Designing a minibinder for a Pelagibacter lysozyme

A helical surface that mixes oily and charged side chains poses a chemical problem: a binder must shield the nonpolar parts from water without burying charges that have no partner. The target here, lysozyme from Candidatus Pelagibacter sp. TMED64, presents such a surface to a 75-residue minibinder.

Target sequence: MNRDLVELIKEDEGCRLDMYKDTVNVWTIGYGHNLEEGIDQETAEFILSRDLEKHASELDRHKPKWRELPDNVQLVVLSMQFNMGWNRFSKFVKFWEAIENRSWAEAGRQMENSKWWNQVKTRGPKLRKILEESVEI

Starting binder sequence: MPRLDPERMSDAELLAALRERSRRIPRSGDPAEVEDFLRAFREYSRRALEAGDDVAYLIGAFYLWQALYRWREAQ

The two are predicted to dock like this:
Amino acid sequence: MNRDLVELIKEDEGCRLDMYKDTVNVWTIGYGHNLEEGIDQETAEFILSRDLEKHASELDRHKPKWRELPDNVQLVVLSMQFNMGWNRFSKFVKFWEAIENRSWAEAGRQMENSKWWNQVKTRGPKLRKILEESVEI
Amino acid sequence: MPRLDPERMSDAELLAALRERSRRIPRSGDPAEVEDFLRAFREYSRRALEAGDDVAYLIGAFYLWQALYRWREAQ
């Protein structure tokens, strides 16, 4: 890509990190991206990667040994963090105690014994099955 | 390493490839391996989205993120 062209566009368009309506009333974000056109697959993958990294960093700050957990357990923990954020997830005290003791069956029971369980419909049972090593990932 | 043909692979084969290669790619850095991993990820994710299977989608995304994370750690 021509670096001079990219820099010229950045200077002309400006950067808005929250969505806004442009001068012709079109929902817009960033350097003039038309939100009404949506995004392509590569952009969606980039956003997903950045969001997962952000939530993983929150877990790094508060539960740094989570990266030493088995891959299936890391997947479940990161998925729950992604879904609810640290403020809610930190309140899962008995779940975290079970995880830290590597008591997967008890961690699964604590997933079911939560308000979150009733809010996520089929996602909860699927994640519990993965956590308890009943589904190879 | 053998080239992948994601469109002809089953869901189980794609998942196994994602799992196995997410560990290998960070160490090799081979562009052909990265390309095959991304093609497998995109096909697996496409099928998950068509089926409305959000857990399958999250599994694919997890392996993508692990590959990127492990690659950055190796730098």

All complexes described here are computed models, and the binding outcomes are predictions drawn from them, not measurements. Each step makes one or more swaps in the template, meaning the best binder so far, and is judged against it. Residues belong to the binder unless identified as the target's.

Step 1. Is the effect of Phe41 to Leu with Phe62 to Arg on affinity enhancing, neutral or detrimental? Result: Predicted to be detrimental. The swaps remove aromatic rings from helices 2 and 3, respectively. Neither this variant nor the starting design can be placed reliably on the target, so contacts cannot explain the decline. The starting design remains the template.

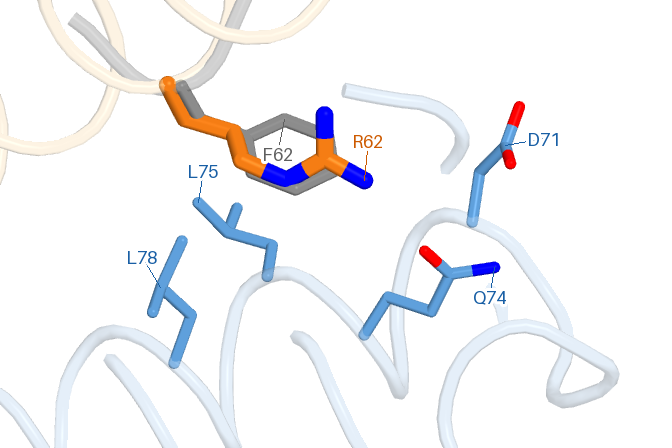
Phe62 to Arg, with the old side chain in gray, the new one in orange and target Asp71, Gln74, Leu75 and Leu78 in blue. These views use one predicted model apiece and draw its polar contacts as dashes; the text goes by what most predictions agree on, which may be fewer bonds.

Step 2. What is the expected effect of Leu58 to Phe on binding? Result: Expected to enhance binding. The binder now takes up a well-defined position, with Phe58 on helix 3 nestled among target Leu52, Leu75, Leu78, Ser79 and Phe82. The broad, rigid ring probably fills this largely hydrophobic pocket better than leucine can. This variant becomes the template.

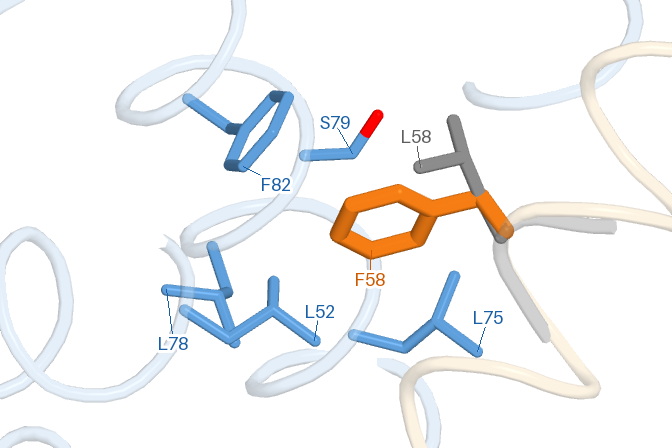
Leu58 to Phe, with target Leu52, Leu75, Leu78, Ser79 and Phe82.

Step 3. Does Arg42 to Gln rate as positive, negative or null for affinity? Result: Null, most likely, as modelled. Arg42 on helix 2 forms a salt bridge with target Glu45, whereas glutamine finds no lasting partner. Phe41 also leaves that glutamate, but Tyr57 gains hydrogen bonds to target Gln41 and Glu45, which may compensate. The template keeps Arg42.

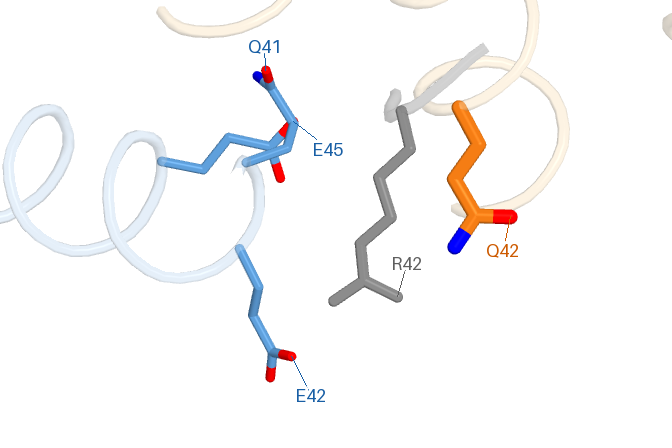
Arg42 to Gln, with target Gln41, Glu42 and Glu45.

Step 4. If we introduce Phe58 to Val, should we expect the binder to improve? Result: No, expect a steep decline. With valine replacing the ring that sits among the target's leucines and Phe82, the binder no longer has a reliable placement. The short, branched side chain probably cannot reach far enough into the pocket to anchor helix 3. Phe58 stays.

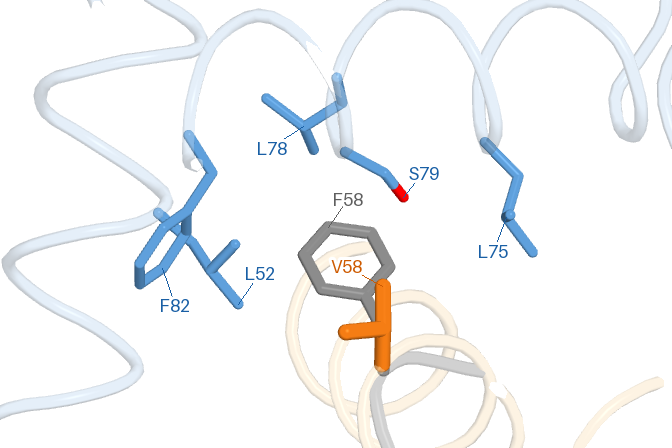
Phe58 to Val, with target Leu52, Leu75, Leu78, Ser79 and Phe82.

Step 5. Is binding enhanced by Tyr57 to Phe with Tyr69 to Arg? Result: Yes, predicted binding is enhanced. On helix 3, Tyr57 only grazes target Leu48, while the less polar Phe57 rests against it. Tyr69 lies against target Arg67, and Arg69 puts a like charge near it, normally a penalty. Trp65 also gains contact with target Glu53. Better packing may outweigh the repulsion, but neither swap is tested alone. Both enter the template.

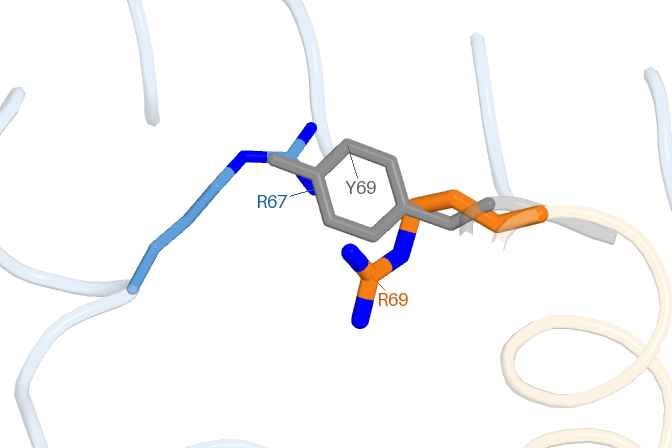
Tyr69 to Arg, with target Arg67.

Step 6. Would Phe58 to Trp be classed as enhancing, neutral or detrimental for affinity? Result: Detrimental, by prediction. Tryptophan retains contact with target Leu52, Ser79 and Phe82 but loses target Leu75 and Leu78. Phe62 also parts from target Leu78, and Trp65 no longer presses against target Glu53. The double ring may be too bulky to let helix 3 seat properly. The template is unchanged.

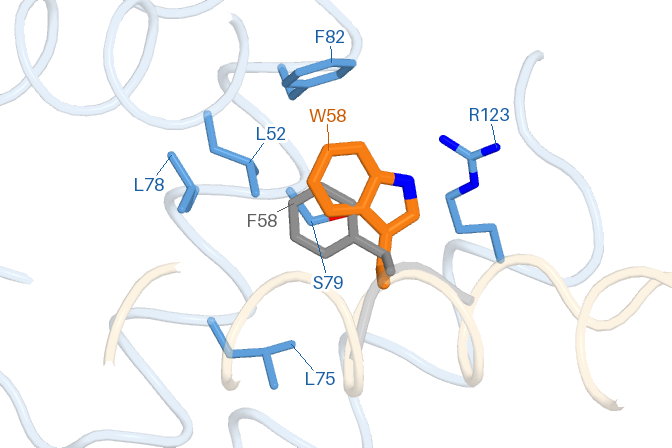
Phe58 to Trp, with target Leu52, Leu75, Leu78, Ser79 and Phe82.

Step 7. How are Trp65 to Tyr and Leu68 to Lys together expected to affect binding? Result: Expected to enhance it. On helix 3, Tyr65 preserves tryptophan's packing against target Leu52, Glu53, Ala56 and Leu78, though not against target Trp66 and Arg67. Its hydrogen bond goes to target Arg67 instead of Glu53. Lys68 hydrogen-bonds to target Ser49, which leucine hardly reaches. Either swap may suit this partly polar area, and both are carried forward.

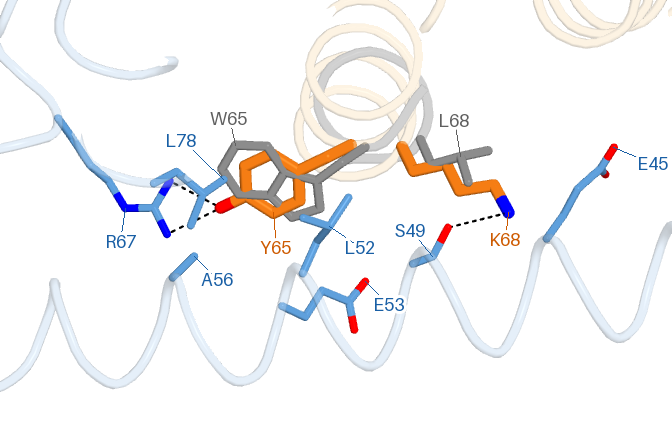
Trp65 to Tyr and Leu68 to Lys, with target Ser49, Leu52, Glu53, Ala56, Arg67 and Leu78.

Step 8. Is Asp54 to Asn with Val55 to Pro positive, negative or null for affinity? Result: Strongly negative, the prediction suggests. At the start of helix 3, Asp54 forms a salt bridge with target Arg123, and Val55 leans on target Arg123 and Lys126. Neither replacement holds a contact, and loop residue Asp53 loses its bridge to target Lys126. New contacts with target Gln41 and Glu45 apparently cannot repay the loss of this basic patch. Neither swap is kept.

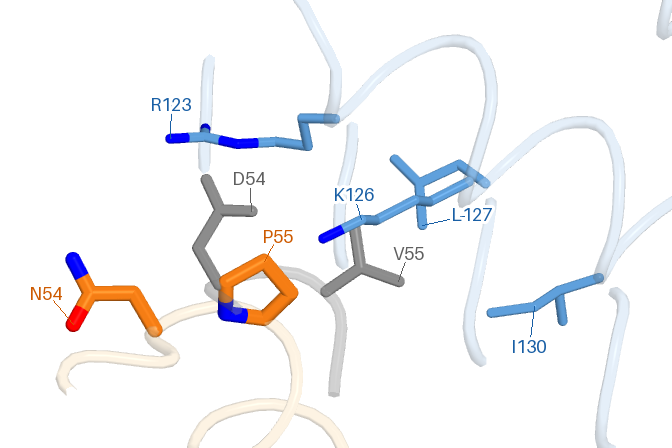
Asp54 to Asn and Val55 to Pro, with target Arg123, Lys126, Leu127 and Ile130.

Step 9. Should we expect improvement from Phe62 to Tyr with Arg72 to His? Result: No, expect no meaningful change. Like phenylalanine, Tyr62 touches target Gln74 and Leu75, and it adds target Leu78 and a hydrogen bond to target Asp71. Farther along helix 3, His72 gives up arginine's salt bridge to target Glu53. Gain and loss may cancel, and the template stands.

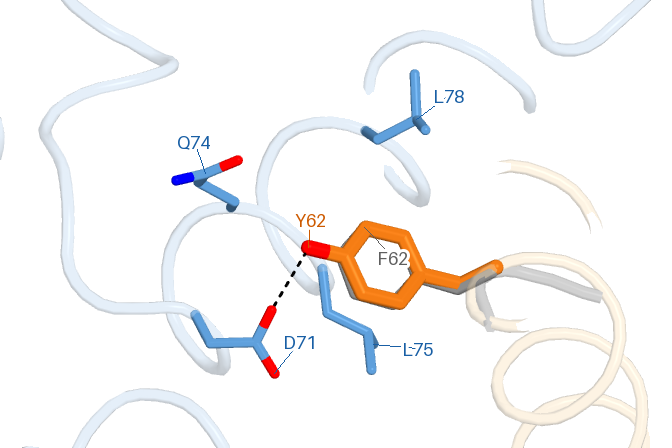
Phe62 to Tyr, with target Asp71, Gln74, Leu75 and Leu78.

Step 10. Does combining Phe41 to Tyr with Val55 to Ile enhance binding? Result: No, computed binding is essentially unaltered. Tyr41 settles against target Glu45, which phenylalanine only brushes. Ile55 stays on target Arg123 but exchanges target Lys126 for Leu127. Meanwhile Arg42 loses its salt bridge and Phe58 loses target Leu75, so contacts seem merely to be redistributed. Neither swap is retained.

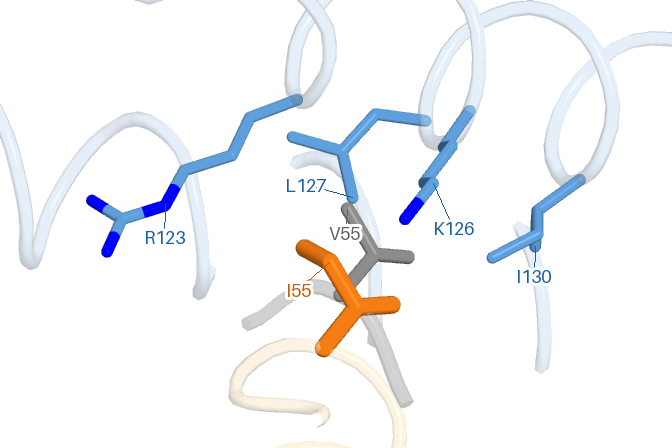
Val55 to Ile, with target Arg123, Lys126, Leu127 and Ile130.

Step 11. Is Ala61 to Asn enhancing, neutral or detrimental for affinity? Result: Predicted to be neutral. Both side chains lie against target Leu48 from helix 3, and the amide adds no hydrogen bond to the target. Elsewhere, Arg42 loses its bridge to target Glu45 while Gln66 gains a hydrogen bond to target Gln74, possibly part of an even trade. The template is unchanged.

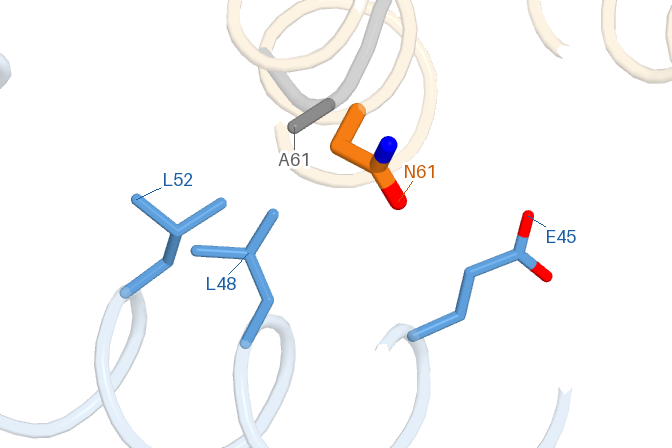
Ala61 to Asn, with target Glu45, Leu48 and Leu52.

Step 12. What effect is expected from Arg19 to Tyr, Phe58 to Leu and Tyr65 to Phe together? Result: Expected to diminish binding. On helix 1, Tyr19 trades a faint touch on target Ile137 for a hydrogen bond to target Glu136. Phe65 gains target Trp66 but lacks the hydroxyl for bonding to target Arg67. Leu58 keeps only target Ser79 in the pocket. Underfilling there would fit step 2, though the other swaps may contribute. All are dropped.

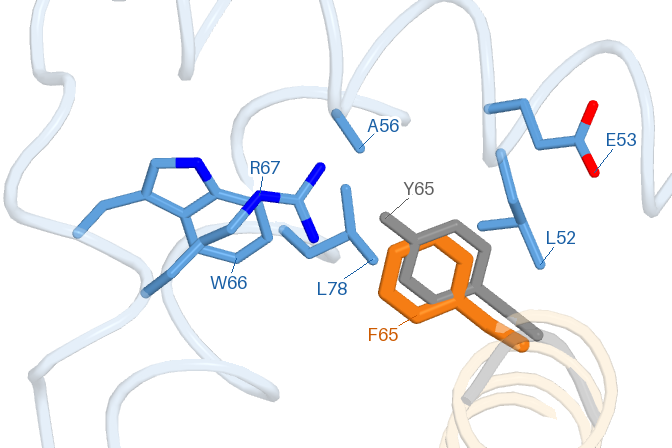
Tyr65 to Phe, with target Leu52, Glu53, Ala56, Trp66, Arg67 and Leu78.

Step 13. How does Phe62 to His rate for affinity: positive, negative or null? Result: Negative, most likely, as computed. Histidine stays against target Leu75 but loses target Gln74, and the hydrogen bond from Gln66 to target Asp71 disappears. A smaller, more polar ring probably covers this partly oily surface less well. The template keeps Phe62.

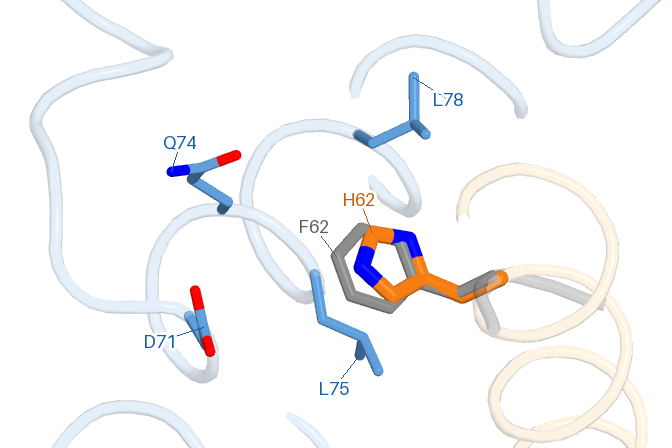
Phe62 to His, with target Asp71, Gln74, Leu75 and Leu78.

Step 14. If we introduce Arg42 to Gln and Phe58 to Leu, should the binder improve? Result: No, expect a large decline. Gln42 replaces the salt bridge to target Glu45 with a hydrogen bond. Leu58 again retains only target Ser79, and Ala61 loses target Leu48. Since Gln42 alone is neutral on an earlier template, the underfilled pocket is the likelier cause. Both swaps are discarded.

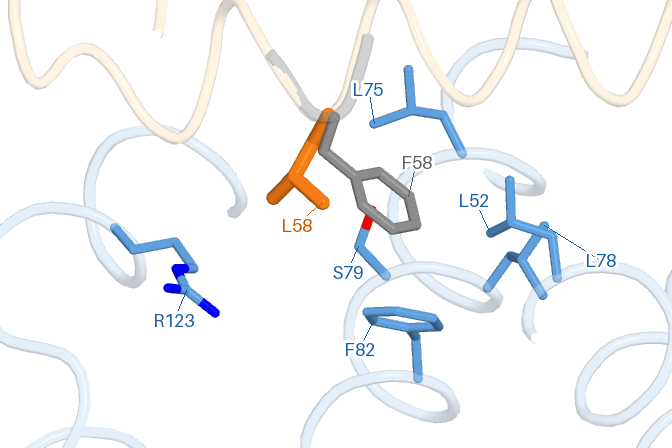
Phe58 to Leu, with target Leu52, Leu75, Leu78, Ser79 and Phe82.

Step 15. Is binding enhanced by the Ala61 to Gly variant? Result: Yes, modelled binding is enhanced. Alanine presses on target Leu48, whereas glycine only skims target Leu48 and Leu52. On helix 2, Phe41 gains target Glu45, Leu49 gains target Gln41, and Arg42 exchanges its salt bridge for a backbone hydrogen bond to target Gln41. Glycine usually costs helix stability, but removing the methyl may let the surfaces settle together better. Gly61 joins the template.

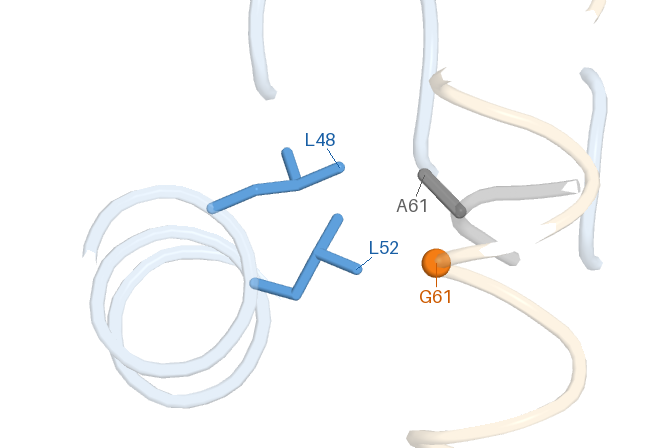
Ala61 to Gly, with target Leu48 and Leu52.

Step 16. What is Phe62 to Met expected to do to binding? Result: Expected to diminish it greatly. In this template Phe62 covers target Asp71, Gln74, Leu75 and Leu78. Methionine keeps those leucines but reaches toward target Leu52 instead of the polar residues, while Phe58 loses target Leu75 and Leu78. The ring at 62 may therefore help seat its neighbour in a way a flexible chain cannot. Phe62 stays.

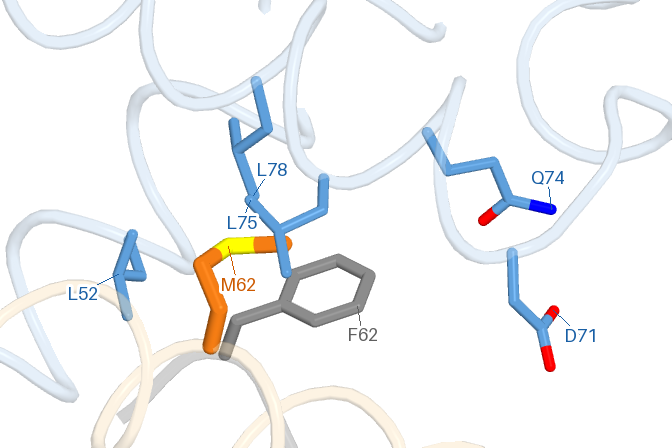
Phe62 to Met, with target Leu52, Asp71, Gln74, Leu75 and Leu78.

Step 17. Are Phe41 to Asp, Ile59 to Thr and Gln66 to Leu jointly enhancing, neutral or detrimental? Result: Enhancing for predicted affinity. Asp41 replaces packing against target Glu45 with a nearby like charge. On helix 3, Thr59 touches target Leu75 as isoleucine does, and Leu66 rests on target Asp71, giving up hydrogen bonds to it and target Gln74. These changes do not explain the gain. It may arise nearby, where Glu73 now bridges to target Arg67, Arg69 hydrogen-bonds to target Gln74, and Tyr65 trades its hydrogen bond for contact with target Trp66. The swaps enter the template together.

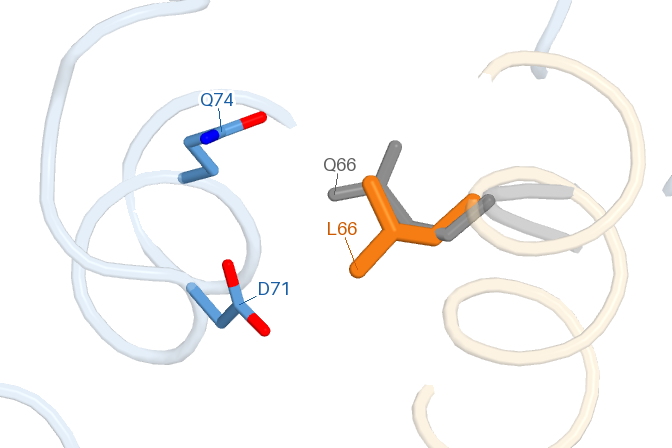
Gln66 to Leu, with target Asp71 and Gln74.

Step 18. Would Arg19 to Ala with Ser28 to Thr rate as positive, negative or null for affinity? Result: Most likely null, by prediction. Arg19 scarcely reaches target Glu133, alanine has no stable contact, and position 28 has none before or after. Although Tyr63 loses target Leu75, these helix 1 sites seem too peripheral to matter much. The template is unchanged.

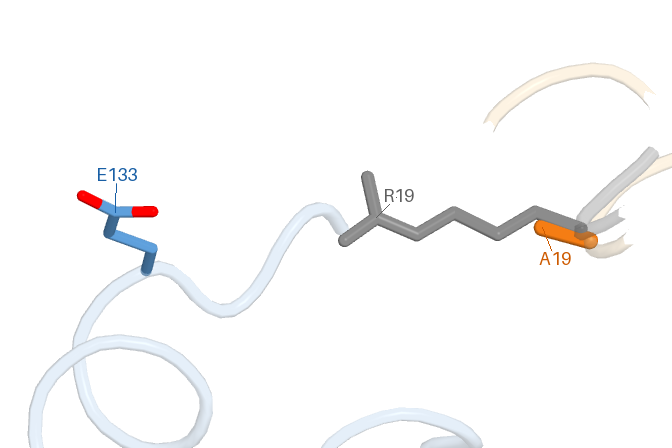
Arg19 to Ala, with target Glu133.

Step 19. Is binding enhanced by Val55 to Ile with Phe62 to Val? Result: No, predicted binding is sharply diminished. Ile55 preserves the contacts with target Arg123 and Lys126, though Asp53 loses its bridge to the latter. Val62 keeps target Leu75 and gains Leu52 there, but gives up target Gln74 and Leu78. Phe58 loses target Leu75 and Leu78 as in step 16, which points to the missing ring without isolating it. Neither swap is kept.

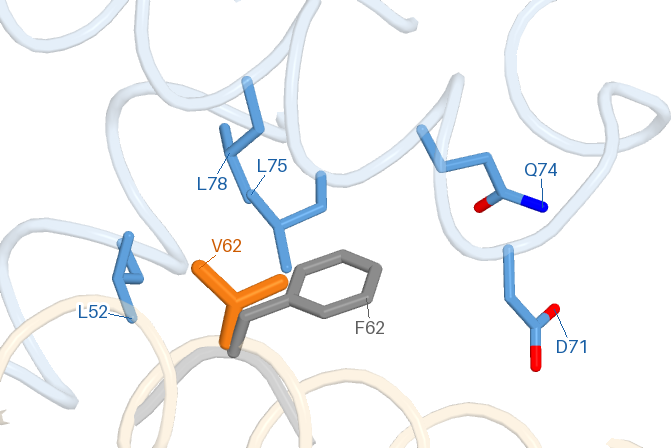
Phe62 to Val, with target Leu52, Asp71, Gln74, Leu75 and Leu78.

The best design is the template from step 17, which has a confidently modelled interface and is predicted to bind far better than the start. It carries Phe41 to Asp, Tyr57 to Phe, Leu58 to Phe, Ile59 to Thr, Ala61 to Gly, Trp65 to Tyr, Gln66 to Leu, Leu68 to Lys and Tyr69 to Arg.

Final binder sequence: MPRLDPERMSDAELLAALRERSRRIPRSGDPAEVEDFLRADREYSRRALEAGDDVAFFTGGFYLYLAKRRWREAQ

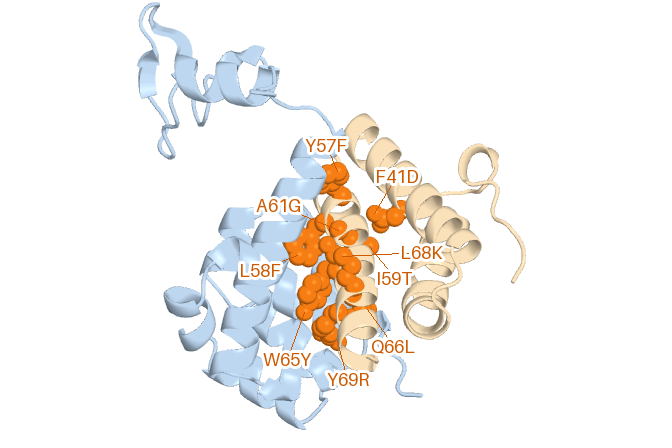
The final complex, with the target in pale blue, the binder in pale orange and side chains that differ from the start as orange spheres.

What does this target want from a binder? The predictions favor an aromatic core on helix 3, with Phe58 in the pocket lined by target Leu52, Leu75, Leu78 and Phe82, and a six-membered ring at 62 over target Gln74 and Leu75. Glycine is favored at 61. Phe57 and Tyr65 extend this face, although each arrives alongside another swap.

Around the core, the favored design mostly pairs opposite charges: Asp53 and Asp54 with target Lys126 and Arg123, Arg23 and Arg70 with target Asp71, Arg72 with target Glu53, and Glu73 with target Arg67. Positions 41 and 42 appear more forgiving. The predictions disfavor leucine, valine or tryptophan at 58, histidine, methionine and probably valine at 62, and the combination of asparagine at 54 with proline at 55.